A phenylalanine on a helix, with lysine-rich surface nearby, marked the binding site on the target, a pyridoxamine 5'-phosphate oxidase family protein from Chitinophagales. All structures and binding effects described here were computed, and none was measured.

Target sequence: MSIKQLSDISKAMRNLDICMLTTVTNNGMLISRPMSNNRDVEYDGNSYFFTTDDTDMFKNLFENSAVNLTYIDAEQQLYISVTGKAKLIQNKTKLESHWVDELKQWYPEGINQRGIAMIHVKASRIKYWDKMEEGEIKKSLLSGKN

Starting minibinder, 77 residues: GVTFVRRRARAPVDPDDEDAELRDATVLTYRFDARTEEGREAAFRLYRSLARLFPNIDVQVSRRGGKLYVSIIIFDQ

A model of the two together, with the target as the first chain:
């Protein structure tokens, strides 16, 4: 089989609790940190992560929107690299539309928490390695219209 | 230096949705020198201040040609 569809990528991501998010620092280096993966949504090329505006990651993305998300399922020998750009969201209406009550353990005041924000990563390129096969999801499929 | 521009435009209600409804808006844009630490810090400080002052208005940032642009989009009622 020569094709990985976006739905296959979504199933793989839903097996993983975390991904690594890589950003560009102000001196042009790359730095990564773990991010919680939302396993409850079907992946359509868009990822959303809650954070606060006082993190180094948030400042890096403010200055340079380039980002990579890496998903690793070593047990299945499946590796996914998402190239994209991040947009920063602090608009309360948009935060509310993505809010889930489980986030209160990290943000006790909810969307009113000081500096609460969201990072929206829109994929432009998705590469994968599935055991001995490697491939790439076609850009047209990233609109969610598989 | 910081440059300020005010203009009228039709803007998408969700800039991340290519099919989003367009509405009449006023766009306020501030430009900063992204090549200096001072410019980047000033842009970041303004961005965070605007987001806190106007929590229901989109505050956008973009980078082009060595500059950072911080914009507020205010839709007509």
């Amino acid at each position: 089989m020569s094709i990985k569809q976006l739905s296959d990528i979504s199933k793989a991501m839903r097996n993983l609790d975390i991904c690594m998010l890589t950003t560009v620092t102000n001196n042009g280096m790359l730095i990564s940190r773990p991010m919680s993966n939302n396993r409850d949504v079907e992946y359509d090329g868009n990822s959303y992560f809650f954070t606060t505006d006082d993190t180094d990651m948030f400042k890096n993305l403010f200055e340079n929107s380039a980002v990579n998300l890496t998903y690793i399922d070593a047990e299945q020998q499946l590796y996914i690299s998402v190239t994209g750009k991040a947009k920063l969201i602090q608009n309360k209406t948009k935060l509310e539309s993505h809010w889930v009550d489980e986030l209160k353990q990290w943000y006790p005041e909810g969307i009113n928490q000081r500096g609460i924000a969201m990072i929206h990563v829109k994929a432009s390129r998705i590469k994968y390695w599935d055991k001995m096969e490697e491939g790439e999801i076609k850009k047209s499929l990233l609109s969610g219209k598989n | 230096g910081v440059t300020f521009v005010r203009r009228r435009a039709r803007a998408p209600v969700d800039p991340d949705d290519e099919d989003a409804e367009l509405r009449d808006a006023t766009v306020l844009t501030y430009r900063f020198d992204a090549r200096t630490e001072e410019g980047r810090e000033a842009a970041f400080r303004l961005y965070r201040s605007l987001a806190r002052l106007f929590p229901n208005i989109d505050v956008q940032v973009s980078r082009r040609g060595g500059k950072l642009y911080v914009s507020i989009i205010i839709f007509d009622q």

That phenylalanine, target Phe62, was surrounded by binder Ala43, Phe44 and Tyr47 from the first helix and Val61 from the third strand. Around them, binder Asp14, Asp16 and Asp58 paired with target lysines, and binder Arg40 and Arg52 with target acids. Each variant was made from the parent sequence, meaning the best design up to that point, and compared with it. All swaps were in the binder.

The variant with Asp16Asn, Ala43Leu, Asn56His and Arg63Lys ranked far lower and was discarded. Neutral Asn16, in a loop, lay against target Lys87 and His120 without the former salt bridge to Lys87, and Lys63 lacked arginine's hydrogen bond to the backbone of target Glu63. Leu43 still met target Phe62 and position 56 stayed marginal, while binder Asp58 lost its hydrogen bond to target Asn91. No single swap could be blamed.

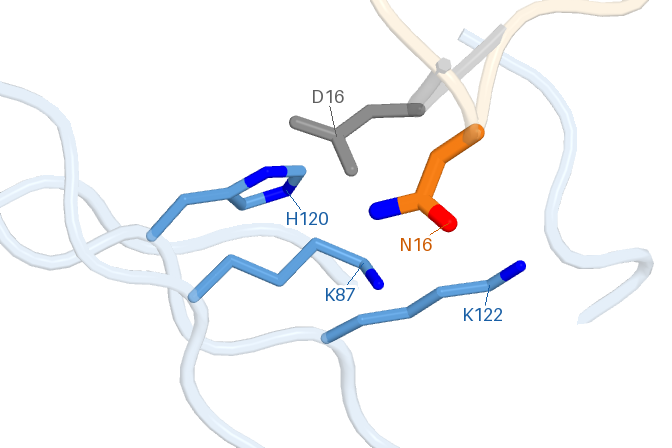
Asp16Asn is shown with the old side chain gray, the new one orange, and target Lys87, His120 and Lys122 blue. Here and below, any dashes link polar atoms that lie close in one sampled model; only those that persist from model to model count as bonds in the text.

Glu41Met, in the first helix, scored below the parent sequence and was not kept. The glutamate had grazed target Lys59, whereas methionine found no stable partner. An acid near that lysine may have supplied attraction even without close contact.

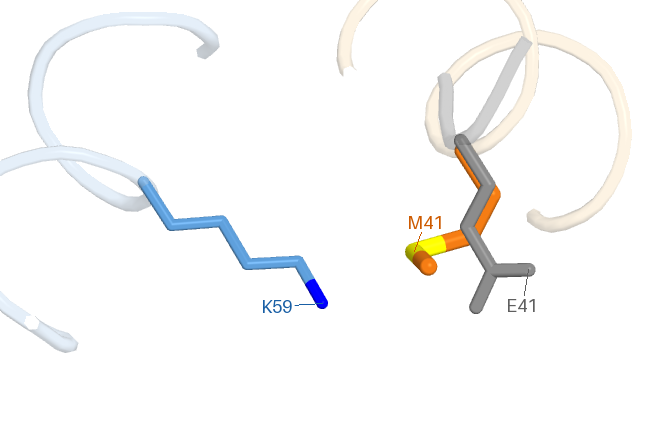
Glu41Met is shown beside target Lys59.

Val5Thr, Pro15Leu, Ile57Glu and Gln60Asp together ranked higher and entered the parent sequence. Pro15 had only brushed target Lys94, but Leu15 made a backbone hydrogen bond to target Lys87, perhaps because removing proline freed the loop backbone. Positions 5 and 60 remained out of contact, and 57 stayed at the fringe of target Asn91. Binder Asp16 again lost its salt bridge, so that pairing appeared dispensable.

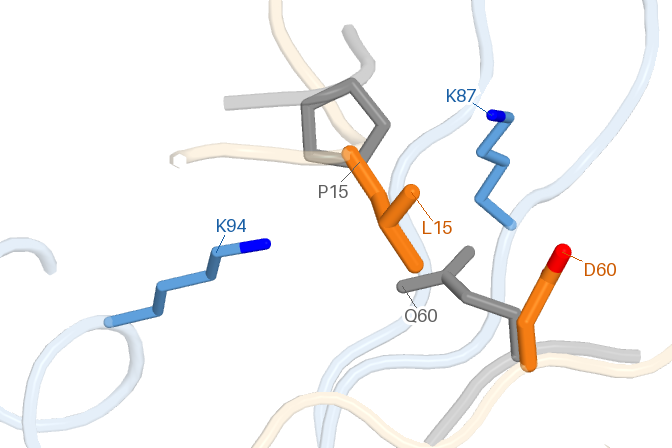
Pro15Leu and Gln60Asp are shown with target Lys87 and Lys94.

Leu28Asp, in the second strand, was computed to be favorable and was carried forward. Neither residue made steady contact with the target, so contacts did not explain the gain. Added negative charge may have suited the lysine-rich site from a distance.

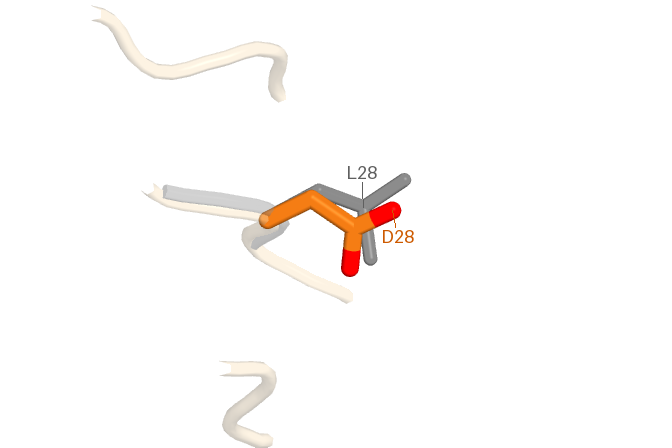
Leu28Asp is shown, with no target residue near enough to draw.

Asp24Asn with Glu41Asp ranked about level with the parent sequence, which was retained. Position 24 stayed clear of the target. Asp41 turned a glancing contact with target Lys59 into a salt bridge but also sat near target Glu63, so attraction and repulsion may have cancelled.

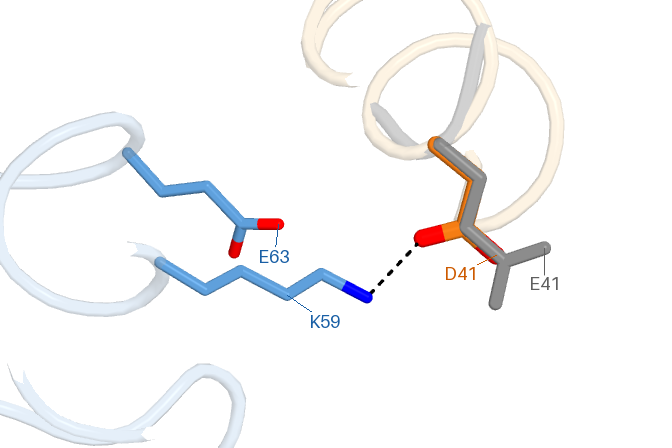
Glu41Asp is shown with target Lys59 and Glu63.

Leu15Phe, Asn56Gln and Arg63Glu gave a far poorer predicted binder and were dropped. Phe15 rested on target Lys87, which leucine now only skimmed, and Gln56 kept a backbone hydrogen bond to target Asn91 while also bonding to Thr93. Binder Glu63, however, lost arginine's hydrogen bond and placed an acid near target Glu63. That repulsion was a plausible cause, though it was not tested alone.

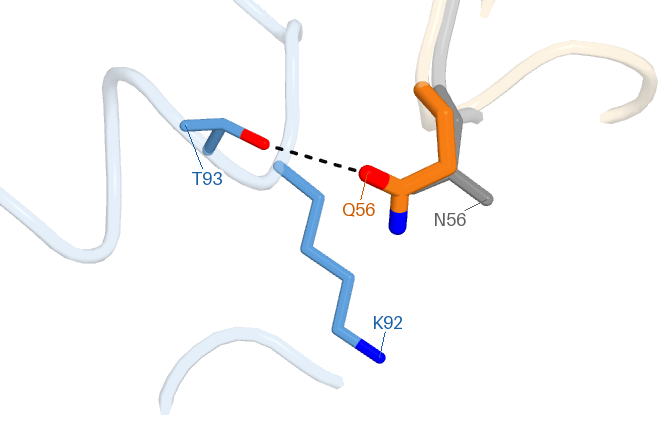
Asn56Gln is shown with target Lys92 and Thr93.

Glu57Asp left the ranking essentially unchanged and was not adopted. Both acids made only slight contact with target Asn91, suggesting that side-chain length mattered little at this loop position.

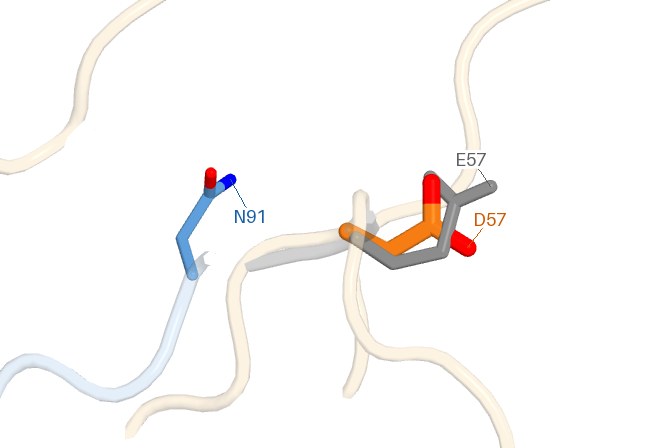
Glu57Asp is shown beside target Asn91.

Arg48Tyr, Val61Trp and Val70Met scored far below the parent sequence and were set aside. Tyr48 lay against target Asp53 as arginine had. Strand positions 61 and 70 both kept contact with target Phe62, and the tryptophan also reached Leu88, but binder Asp16 and Asn56 lost their hydrogen bonds to target His120 and Asn91. Extra bulk around Phe62 may have shifted the binder enough to disturb its loops.

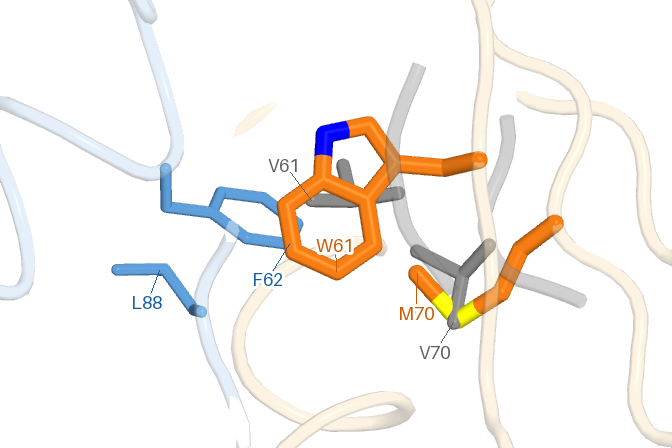
Val61Trp and Val70Met are shown with target Phe62 and Leu88.

The variant with Asp16Ala, Arg31Ala and Arg48Leu ranked better and became the parent sequence. Ala16 stayed against target His120, now hydrogen bonding through the backbone, Leu48 took over arginine's contact with target Asp53, and position 31 remained outside the interface. Binder Val13 gained a backbone hydrogen bond to target Lys94, and binder Asp60 a salt bridge to target Lys87. A smaller residue 16 may have let the loop settle, and removing arginines may have eased the approach to a basic surface, but these effects were not separated.

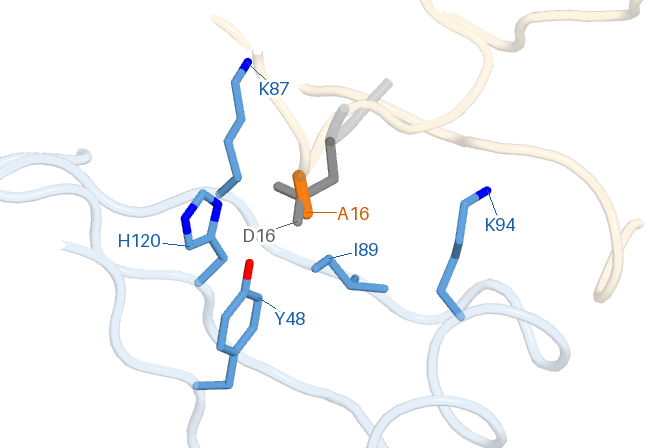
Asp16Ala is shown with target Tyr48, Lys87, Ile89, Lys94 and His120.

Glu18Pro, Asp19Ile, Leu48Ala and Glu57Asp were computed to be strongly unfavorable as a set and were not kept. Pro18 gave up the loop's salt bridge to target Lys122. Ala48 no longer reached target Asp53, and binder Arg52 lost its salt bridge to the same residue. Position 19 had no contact before or after, and Glu57Asp had been neutral alone, so the swaps at 18 and 48 seemed the likelier causes.

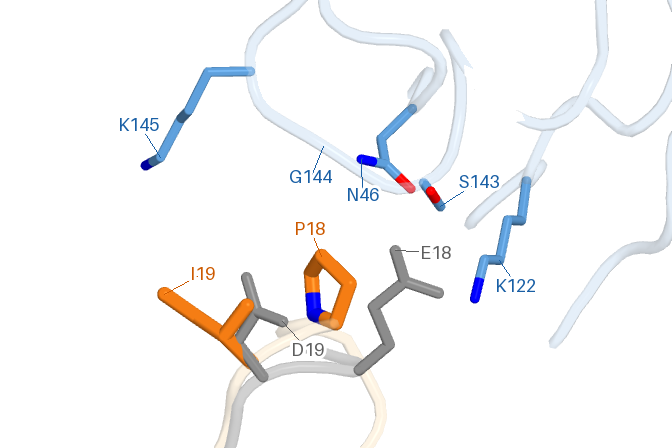
Glu18Pro and Asp19Ile are shown with target Asn46, Lys122, Ser143, Gly144 and Lys145.

With Asp14Phe, Glu18Asp, Leu48Met and Pro55Ile, the design ranked far worse, and the parent sequence stood. Phe14 lost aspartate's contact with target Lys94, and Asp18 let go of target Lys122, which paired with binder Asp19 instead. Met48 and Ile55 preserved the contacts with target Asp53 and Lys92. Binder Val13, Ala16 and Asp60 also lost interactions, which suggested displacement of the loop around position 14.

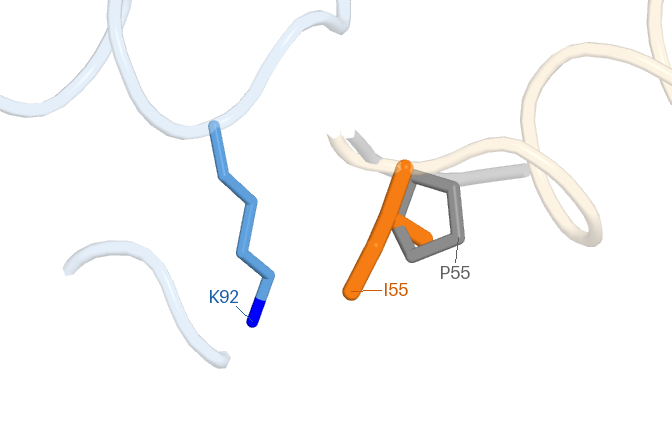
Pro55Ile is shown beside target Lys92.

Arg63Lys alone scored about the same as the parent sequence and was not taken up. Lysine, in the third strand, lost the hydrogen bond to the backbone of target Glu63, implying that this bond contributed little.

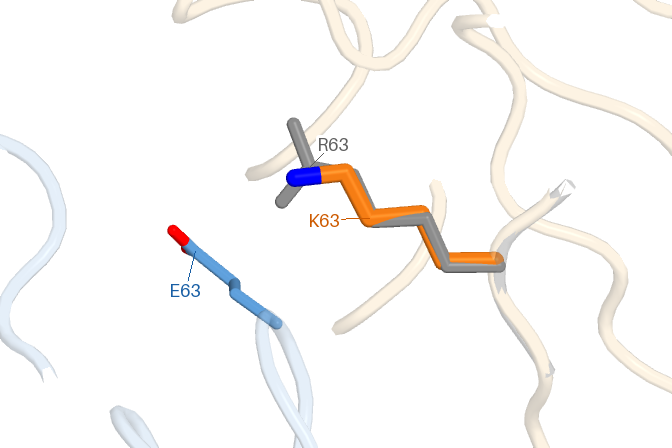
Arg63Lys is shown beside target Glu63.

Ala20Gly combined with Arg63Lys gave a better predicted binder, and both swaps were kept. Lys63 again lacked the hydrogen bond, and position 20 made no lasting contact either way. Nearby, however, binder Leu15 and Ala16 closed onto target Lys87, and Ala16 gained a backbone hydrogen bond to target Lys122, although binder Glu18 and Glu41 lost their salt bridges. Because Arg63Lys alone had been neutral, the gain probably came from glycine, whose flexibility may have let the loop fit more closely.

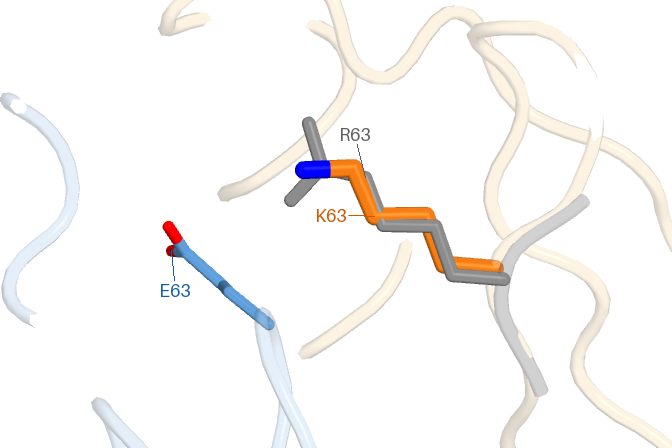
Arg63Lys is shown with target Glu63.

Ala16Ile, Ala43Lys and Asp58Tyr ranked much lower and were discarded. Ile16 touched target Ile89 and His120 but lost alanine's contacts with Lys87 and Lys122. Lys43 brought a charge beside target Phe62, and Tyr58 merely leaned on target Asn91, giving up the hydrogen bond to it and the salt bridge to Lys94. Loop crowding, a misplaced charge or the lost polar bonds could each have contributed.

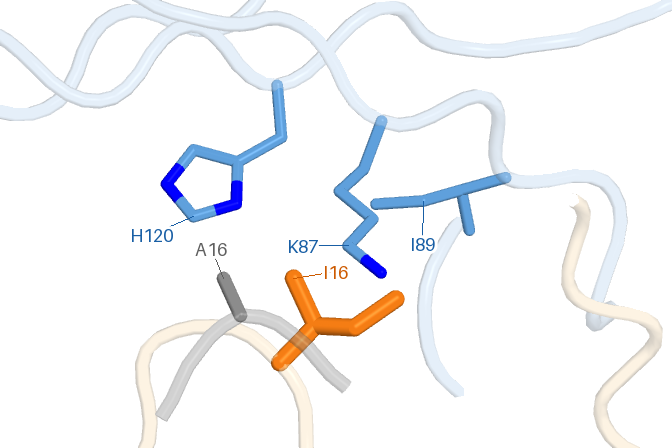
Ala16Ile is shown with target Lys87, Ile89 and His120, with the old binder laid onto the new pose.

Tyr47Trp with Lys63Arg scored far below the parent sequence, which stayed in place. Trp47 kept tyrosine's contacts with target Phe58 and Phe62 and extended to Leu88 and Gln90, while Arg63 restored its bond to target Glu63. Yet binder Val13, Leu15 and Ala16 lost interactions with target Lys94 and Lys87. Since arginine and lysine had been interchangeable at 63, the larger ring was the likelier cause, perhaps by prying the loop away.

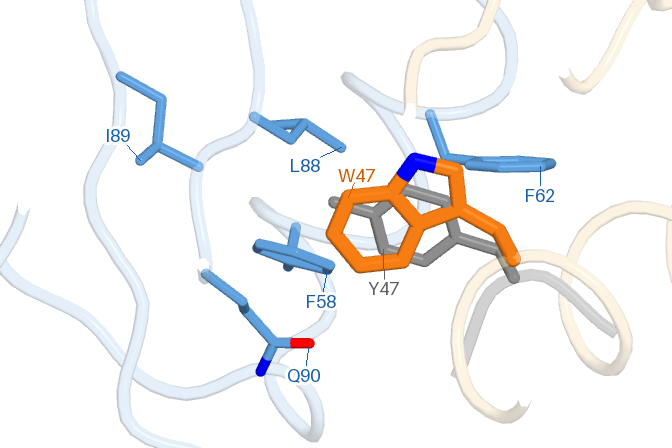
Tyr47Trp is shown with target Phe58, Phe62, Leu88, Ile89 and Gln90.

Pro55Tyr ranked on a par with the parent sequence and was not retained. Both residues lay against target Lys92 and formed a backbone-to-backbone hydrogen bond with it, an interaction that apparently did not require proline.

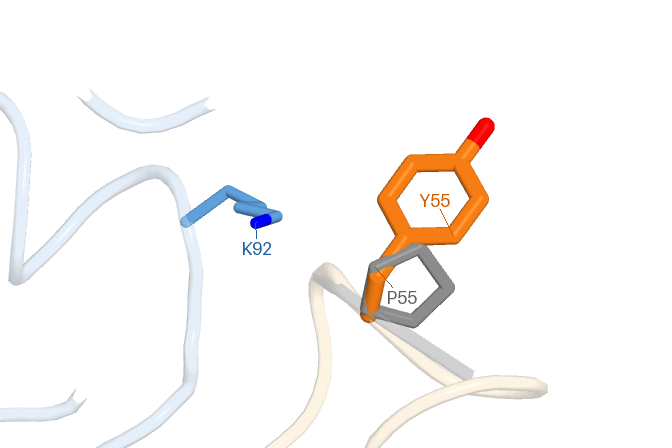
Pro55Tyr is shown beside target Lys92.

The best design overall carried Val5Thr, Pro15Leu, Asp16Ala, Ala20Gly, Leu28Asp, Arg31Ala, Arg48Leu, Ile57Glu, Gln60Asp and Arg63Lys. It ranked far higher than the start, and its interface was predicted with confidence.

Final sequence: GVTFTRRRARAPVDLADEDGELRDATVDTYAFDARTEEGREAAFRLYLSLARLFPNEDVDVSKRGGKLYVSIIIFDQ

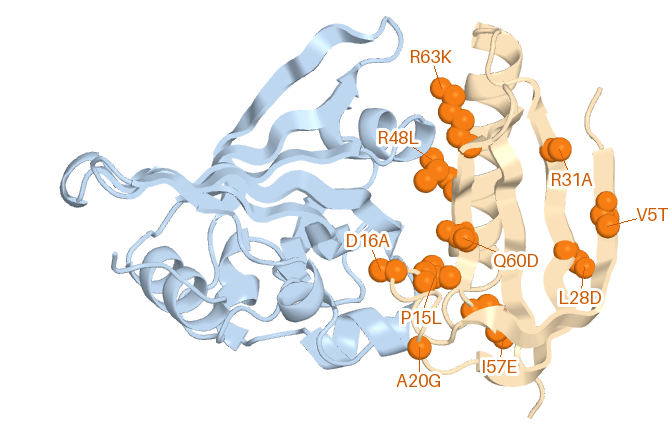
The whole final complex is shown with the target pale blue, the binder pale orange, and side chains that differ from the start as orange spheres.

The predictions favored a close nonpolar fit around target Phe62, formed by binder Phe44 and Tyr47, which also met target Phe58, together with the small Ala43, Val61 and Val70. Every variant that enlarged this cluster ranked far lower, although each carried other swaps. At the rim, the favored design paired binder Asp17, Asp58 and Asp60 with target Lys122, Lys94 and Lys87, and binder Arg40 and Arg52 with target Glu63 and Asp53. It also had a leucine at 48 that reached target Asp53, and single swaps supported acids over the nonpolar residues tried at binder positions 28 and 41.

In the binder loop spanning residues 13 to 20, the predictions favored leucine at 15, a small residue at 16 and glycine at 20, with backbone hydrogen bonds to target Lys94 and Lys122. They tolerated proline or tyrosine at 55, either acid at 57, and arginine or lysine at 63. They argued against added bulk around target Phe62, an acid at binder position 63, and aromatic replacements for binder Asp14 or Asp58, though that evidence came from combined swaps. Extra contacts from a larger side chain were often accompanied by losses elsewhere in the modelled interface.